Mutating a minibinder against Protein DPCD

The target is Protein DPCD from Saimiri boliviensis boliviensis.

Target sequence: MAVTGWLESLRTAEKTALLQDGRRKVHYLFPDGKEMAEEYDEKTSELLVRKWRVKSALGAMGQWQLEVGEPASLGPGNLGPELIKESNANPIFMRKDTKMSFQWRIRNLPYPKDVYSVCVDQKERCIIVRTSNKKYYKKFSIPDLDRHQLPLDDTSLSFAHANCTLIISYQKPKEVVVAESELQKELKKVKTAHGNDGDCKTQ

Starting binder sequence: QRRYRYTEQEIESELTALRYLVYEEAEEADLERRFRRLYQMIRVFAEQDPQAAAALMKDFEAILELYRRRRAARQ

Every structure here, and every gain, loss or tie, is a computational estimate rather than a measurement.

Trial 1. What happens when A17, in the binder's first helix, gains a hydroxyl group through A17->S?

Result: The modelled interface deteriorates. Alanine only grazes target L18 and A193, and serine does the same, while binder E12 picks up a contact with target K191. These contacts do not explain the loss, though a hydroxyl with no partner may be a poor fit beside nonpolar residues. The starting design remains the baseline.

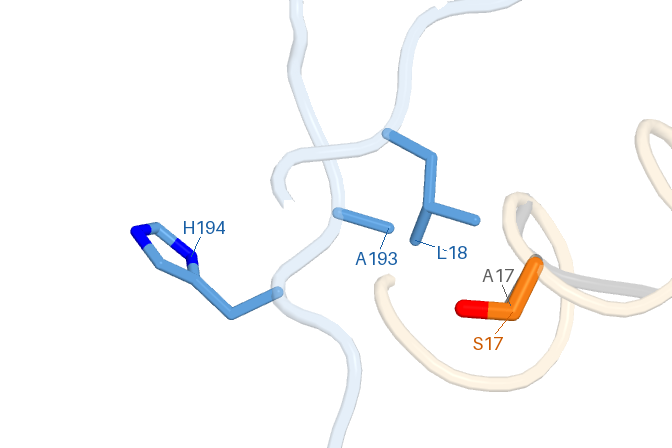
A17->S beside target L18, A193 and H194, with the old side chain in gray, the new one in orange and the target's residues in blue. Here and below, any dashes link polar atoms that lie close in one sampled model; a bond that most other predictions lack is treated as absent in the text.

Trial 2. How does the design fare with R70->Y in the binder's third helix?

Result: It ranks higher. Arginine formed a salt bridge with target E35 but also sat near the like charge of target R53. Tyrosine keeps a link to E35, now a hydrogen bond, and rests against target M61. Binder R74 also engages M61, though it comes close to R53 in doing so, and binder S13 loses its contacts with target A193 and H194. The gain plausibly comes from a neutral ring that serves both a polar and a nonpolar neighbor. R70->Y joins the baseline.

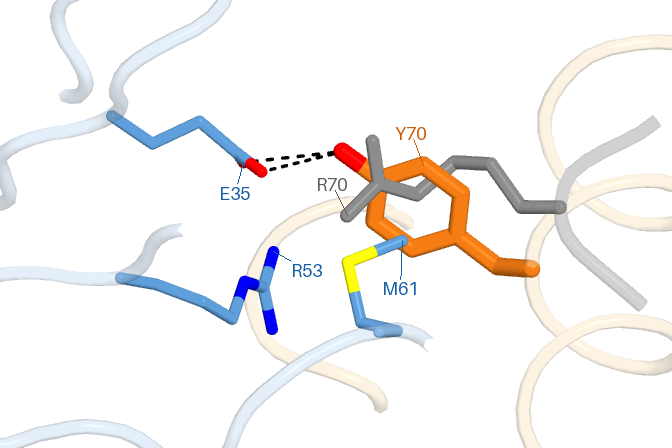
R70->Y with target E35, R53 and M61.

Trial 3. Does E12->T, which removes a negative charge from the binder's first helix, make a difference?

Result: Computed binding stays about level. The glutamate's salt bridge with target K191 gives way to simple packing by threonine, and binder S13 regains its hydrogen bond to the backbone of target H194. Either the salt bridge is worth little or the new contacts make up for it. The baseline keeps E12.

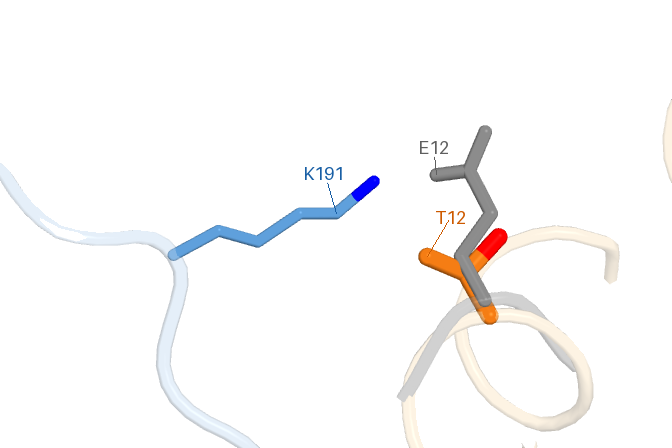
E12->T next to target K191.

Trial 4. What follows from Y4->R, in the loop at the start of the binder?

Result: The modelled interaction gets stronger. Neither tyrosine nor arginine makes a lasting contact with the target, so the contacts offer no explanation. An indirect effect on the binder's shape or overall charge is possible. Y4->R is carried forward.

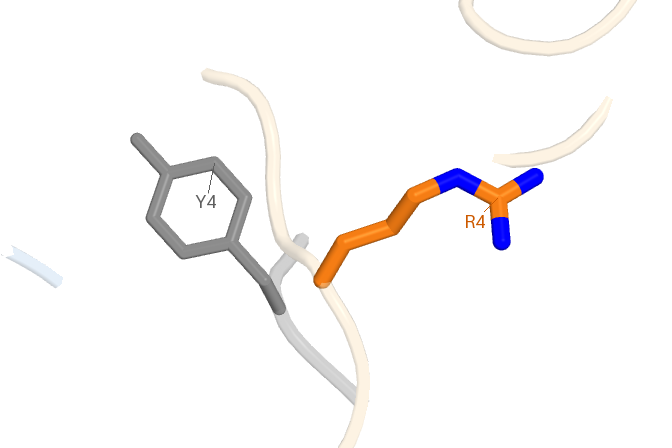
Y4->R, with no target residue near enough to be drawn.

Trial 5. What if binder E12 keeps its charge on a shorter side chain, through E12->D?

Result: The ranking is essentially unchanged. In the current baseline, glutamate only brushes target K191, whereas aspartate forms a salt bridge with it. With trial 3, this shows a charge pair coming and going without moving the outcome, which suggests that it contributes little. E12 stays.

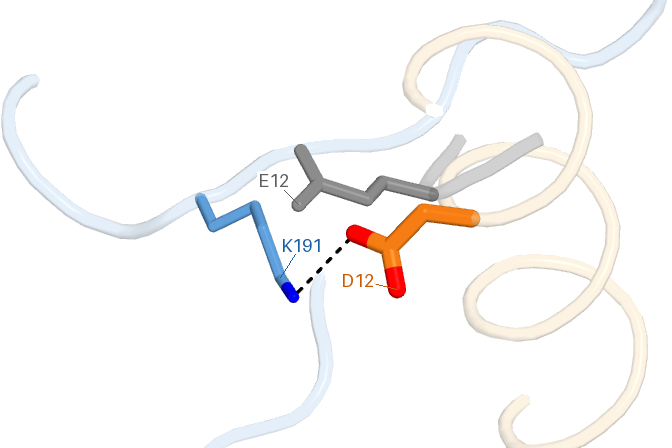
E12->D next to target K191.

Trial 6. How does the design respond to L21->N, a swap from nonpolar to polar in the binder's first helix?

Result: The modelled interface neither improves nor deteriorates appreciably. Leucine has no consistent contact with the target, and asparagine gains none, which probably explains why so different a side chain is tolerated. The baseline retains L21.

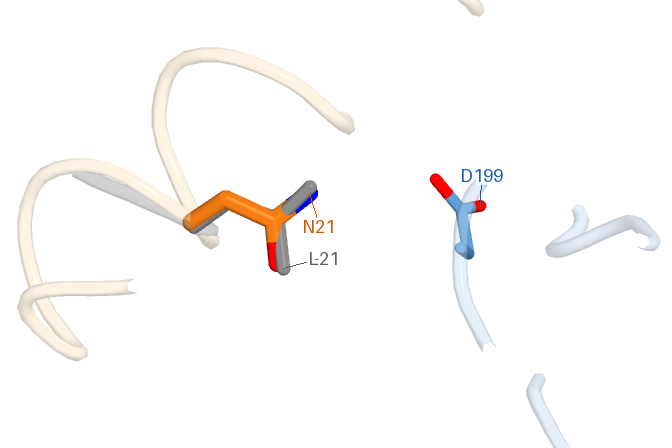
L21->N, with target D199 drawn nearby.

Trial 7. What is the effect of Y20->G, which removes a side chain from the binder's first helix?

Result: Computed binding goes down sharply. The tyrosine lay across target T16, L18, K25, V26 and H27, all on strands, and with glycine the binder can no longer be placed on the target with confidence. A broad ring suits such a surface because it can cover both nonpolar groups and the carbon portions of polar side chains. Y20 therefore looks like an anchor, although glycine's tendency to loosen helices may add to the damage. Y20 is kept.

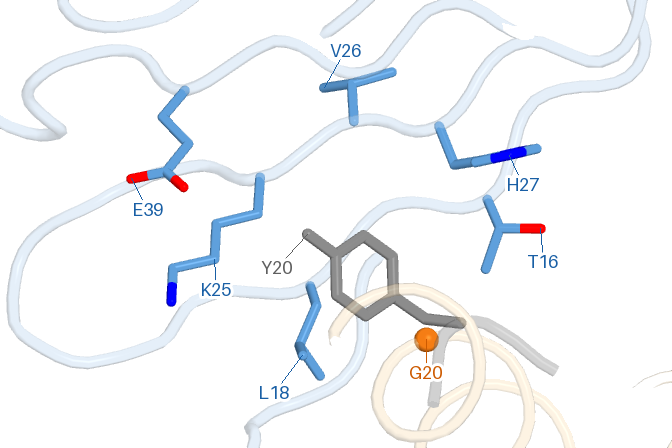
Y20->G over target T16, L18, K25, V26 and H27.

Trial 8. Near the end of the binder's third helix, what does R74->L do?

Result: The design ranks lower. Arginine hydrogen-bonded to the backbone of target M61 and G62 and lay against M61, at the price of being near target R53. Leucine removes that meeting of like charges but keeps no stable contact. The hold on this target loop seems to outweigh the repulsion, and leucine has neither the reach nor the hydrogen-bond donors to reproduce it. R74 remains.

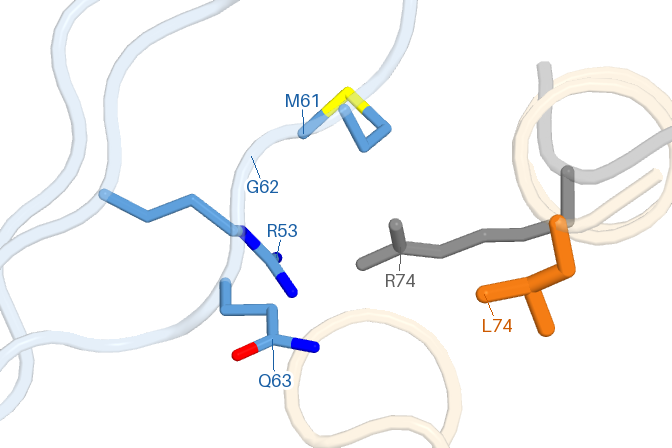
R74->L with target R53, M61, G62 and Q63.

Trial 9. Does it matter if the binder's opening loop trades one positive residue for another, with R5->K?

Result: The modelled interaction is about as strong as before. Neither side chain settles against the target, and the charge is preserved, so a tie is unsurprising. The mutation is not adopted.

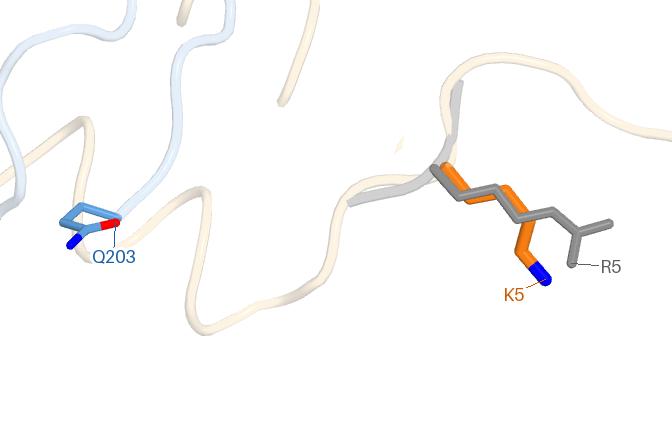
R5->K, with target Q203 drawn nearby.

Trial 10. What comes of E24->S, at the end of the binder's first helix?

Result: The modelled interaction gets weaker. Glutamate formed a salt bridge with target K51, and serine finds no regular partner. Farther off, binder R74 moves away from target R53 and loses its packing and hydrogen bond with target M61. A likely reading is that serine is too short to replace the lost contact with anything, and that the binder's seating shifts as a result. The baseline is unchanged.

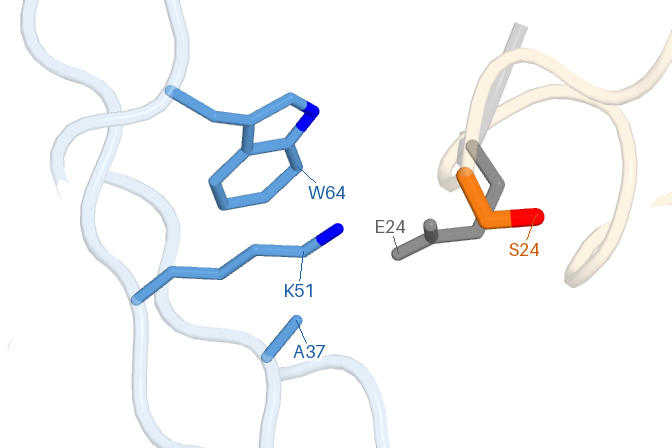
E24->S facing target A37, K51 and W64.

Trial 11. How does one aromatic ring compare with another in Y23->H, in the binder's first helix?

Result: The design ranks far lower. Tyrosine packed against target T16 and H27, and its backbone hydrogen-bonded to target R53. Histidine preserves the H27 contact and the backbone bond but no longer reaches T16. Binder R74 also draws away from R53 and loses its hydrogen bonds to the backbone of target M61 and G62. The size of the drop suggests that the larger, less polar ring helps position the whole binder, although the lost contacts may be only part of the reason. Y23 stays.

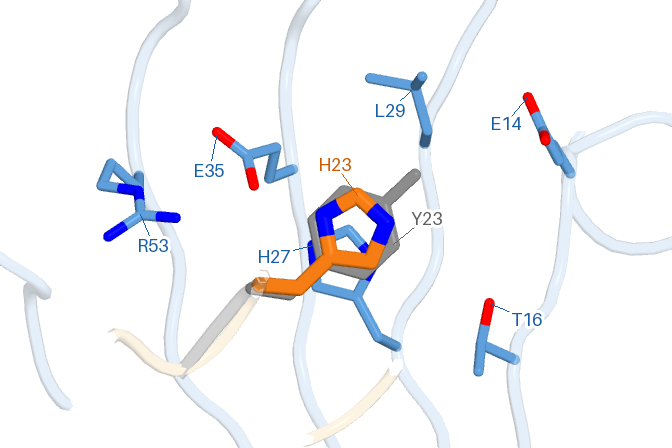
Y23->H among target E14, T16, H27, L29, E35 and R53.

Trial 12. What happens when the binder's own T16, in its first helix, undergoes T16->I?

Result: Computed binding goes up. Threonine touched target A193, and isoleucine covers both A193 and target K191. It keeps threonine's branched shape but replaces the hydroxyl with a larger hydrocarbon group, which probably fits better against the alanine's methyl and the lysine's carbon chain. T16->I enters the baseline.

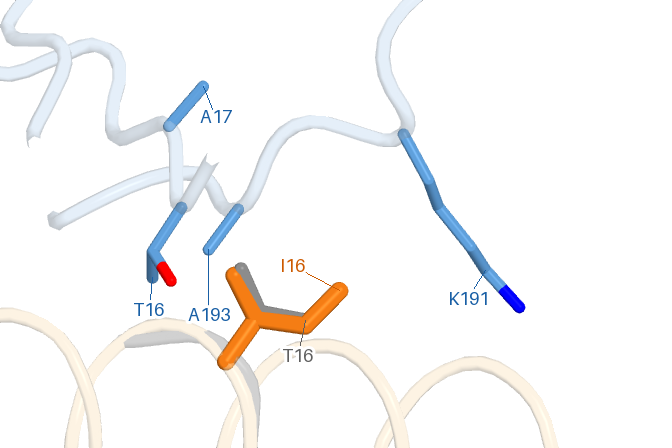
Binder T16->I with target T16, A17, K191 and A193.

Trial 13. Returning to binder position 24, what is the outcome of E24->M?

Result: The modelled interface improves. The salt bridge with target K51 disappears, and methionine instead nestles against target A37 and W64. Serine gave up the same bridge in trial 10 and ranked lower, so removing the charge is not enough. The position appears to need a side chain long enough to reach the target, and a flexible nonpolar one seems to gain more from the alanine and tryptophan than glutamate did from the lysine. E24->M becomes part of the baseline.

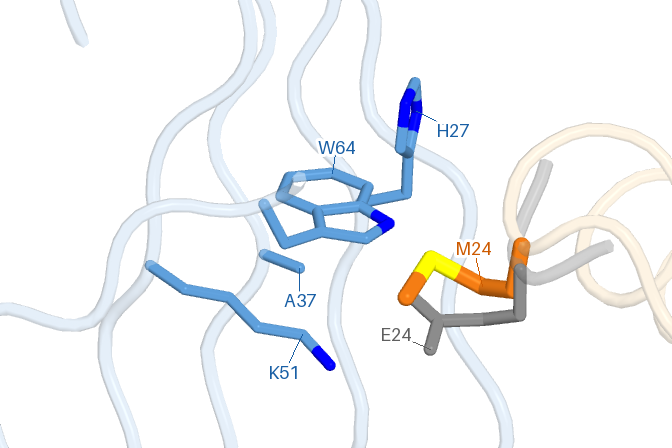
E24->M with target H27, A37, K51 and W64.

Trial 14. How does R19->H, in the binder's first helix, affect the design?

Result: It ranks lower. Arginine and histidine both lean on target T16, so the contacts do not account for the difference. Arginine's length, positive charge or greater preference for helices could each matter, and this trial cannot separate them. R19 is retained.

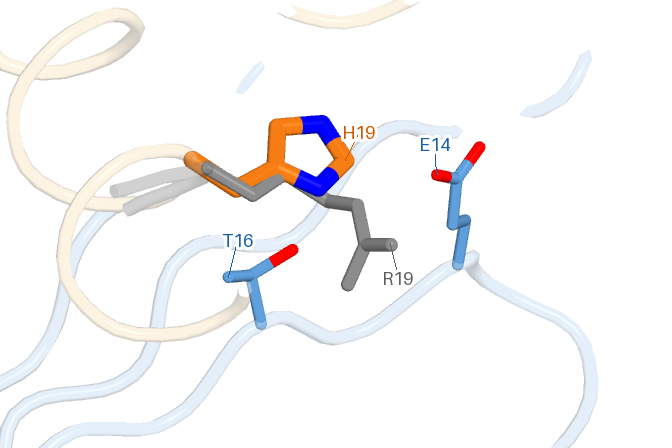
R19->H beside target E14 and T16.

Trial 15. What does a proline do in the binder's opening loop, with R2->P?

Result: Computed binding holds roughly steady. Neither residue has a persistent contact with the target, and a loop so near the chain's end can probably accommodate proline's restricted backbone. The baseline keeps R2.

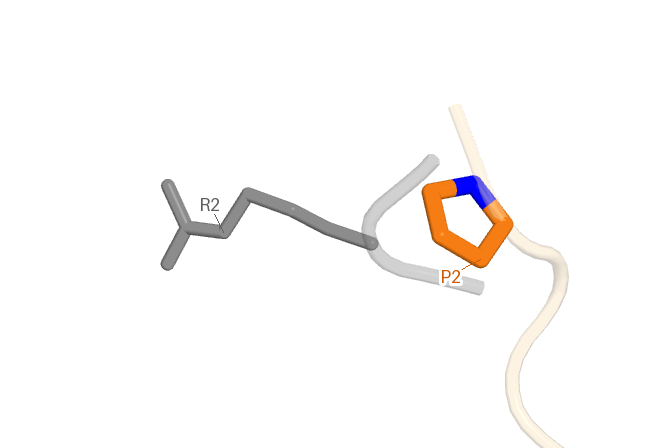
R2->P, with the old binder laid onto the new pose and no target residue near enough to be drawn.

The best design overall is the one from trial 13, carrying Y4->R, T16->I, E24->M and R70->Y. It ranks far higher than the starting design, and its interface is predicted with confidence.

Final binder sequence: QRRRRYTEQEIESELIALRYLVYMEAEEADLERRFRRLYQMIRVFAEQDPQAAAALMKDFEAILELYRRYRAARQ

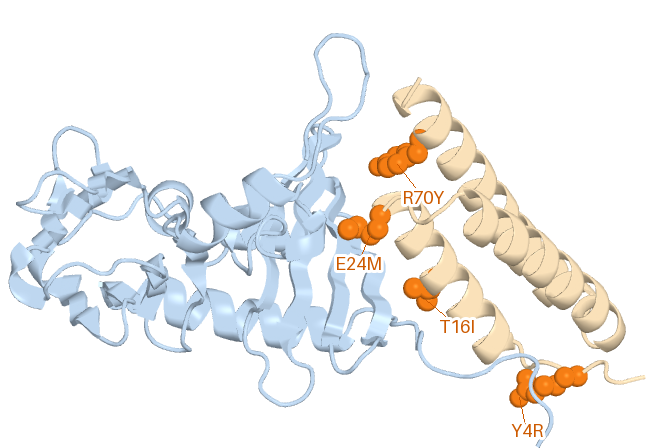
The whole final complex, with the target in pale blue, the binder in pale orange and the side chains that differ from the start as orange spheres.

Against this target, the predictions favor a first helix that lays large aromatic side chains on the strands: binder Y20 over target T16, L18, K25, V26 and H27, and binder Y23 against target H27. On either side they favor nonpolar packing, with an isoleucine at binder position 16 for target K191 and A193, and a methionine at position 24 for target A37 and W64. Arginine is preferred to histidine at binder position 19. Binder E25 forms a salt bridge with target R53, and binder S13 bonds to the backbone of target H194, though neither was tested by mutation.

In the third helix, the predictions favor side chains that both pack and hydrogen-bond: binder Y70 for target E35 and M61, and binder R74 for the loop at target M61 and G62. Binder A73 adds packing and a backbone-to-backbone bond with M61. Arginine at binder position 4 is also favored, for reasons the contacts do not reveal, while positions 2, 5, 12 and 21 tolerate the substitutions tried.

The predictions weigh most heavily against shrinking binder Y20 or Y23. They also disfavor serine at binder position 17 or 24 and leucine at 74. A salt bridge need not be kept for its own sake: at positions 24 and 70, the modelled interface improves when the replacement packs against the target.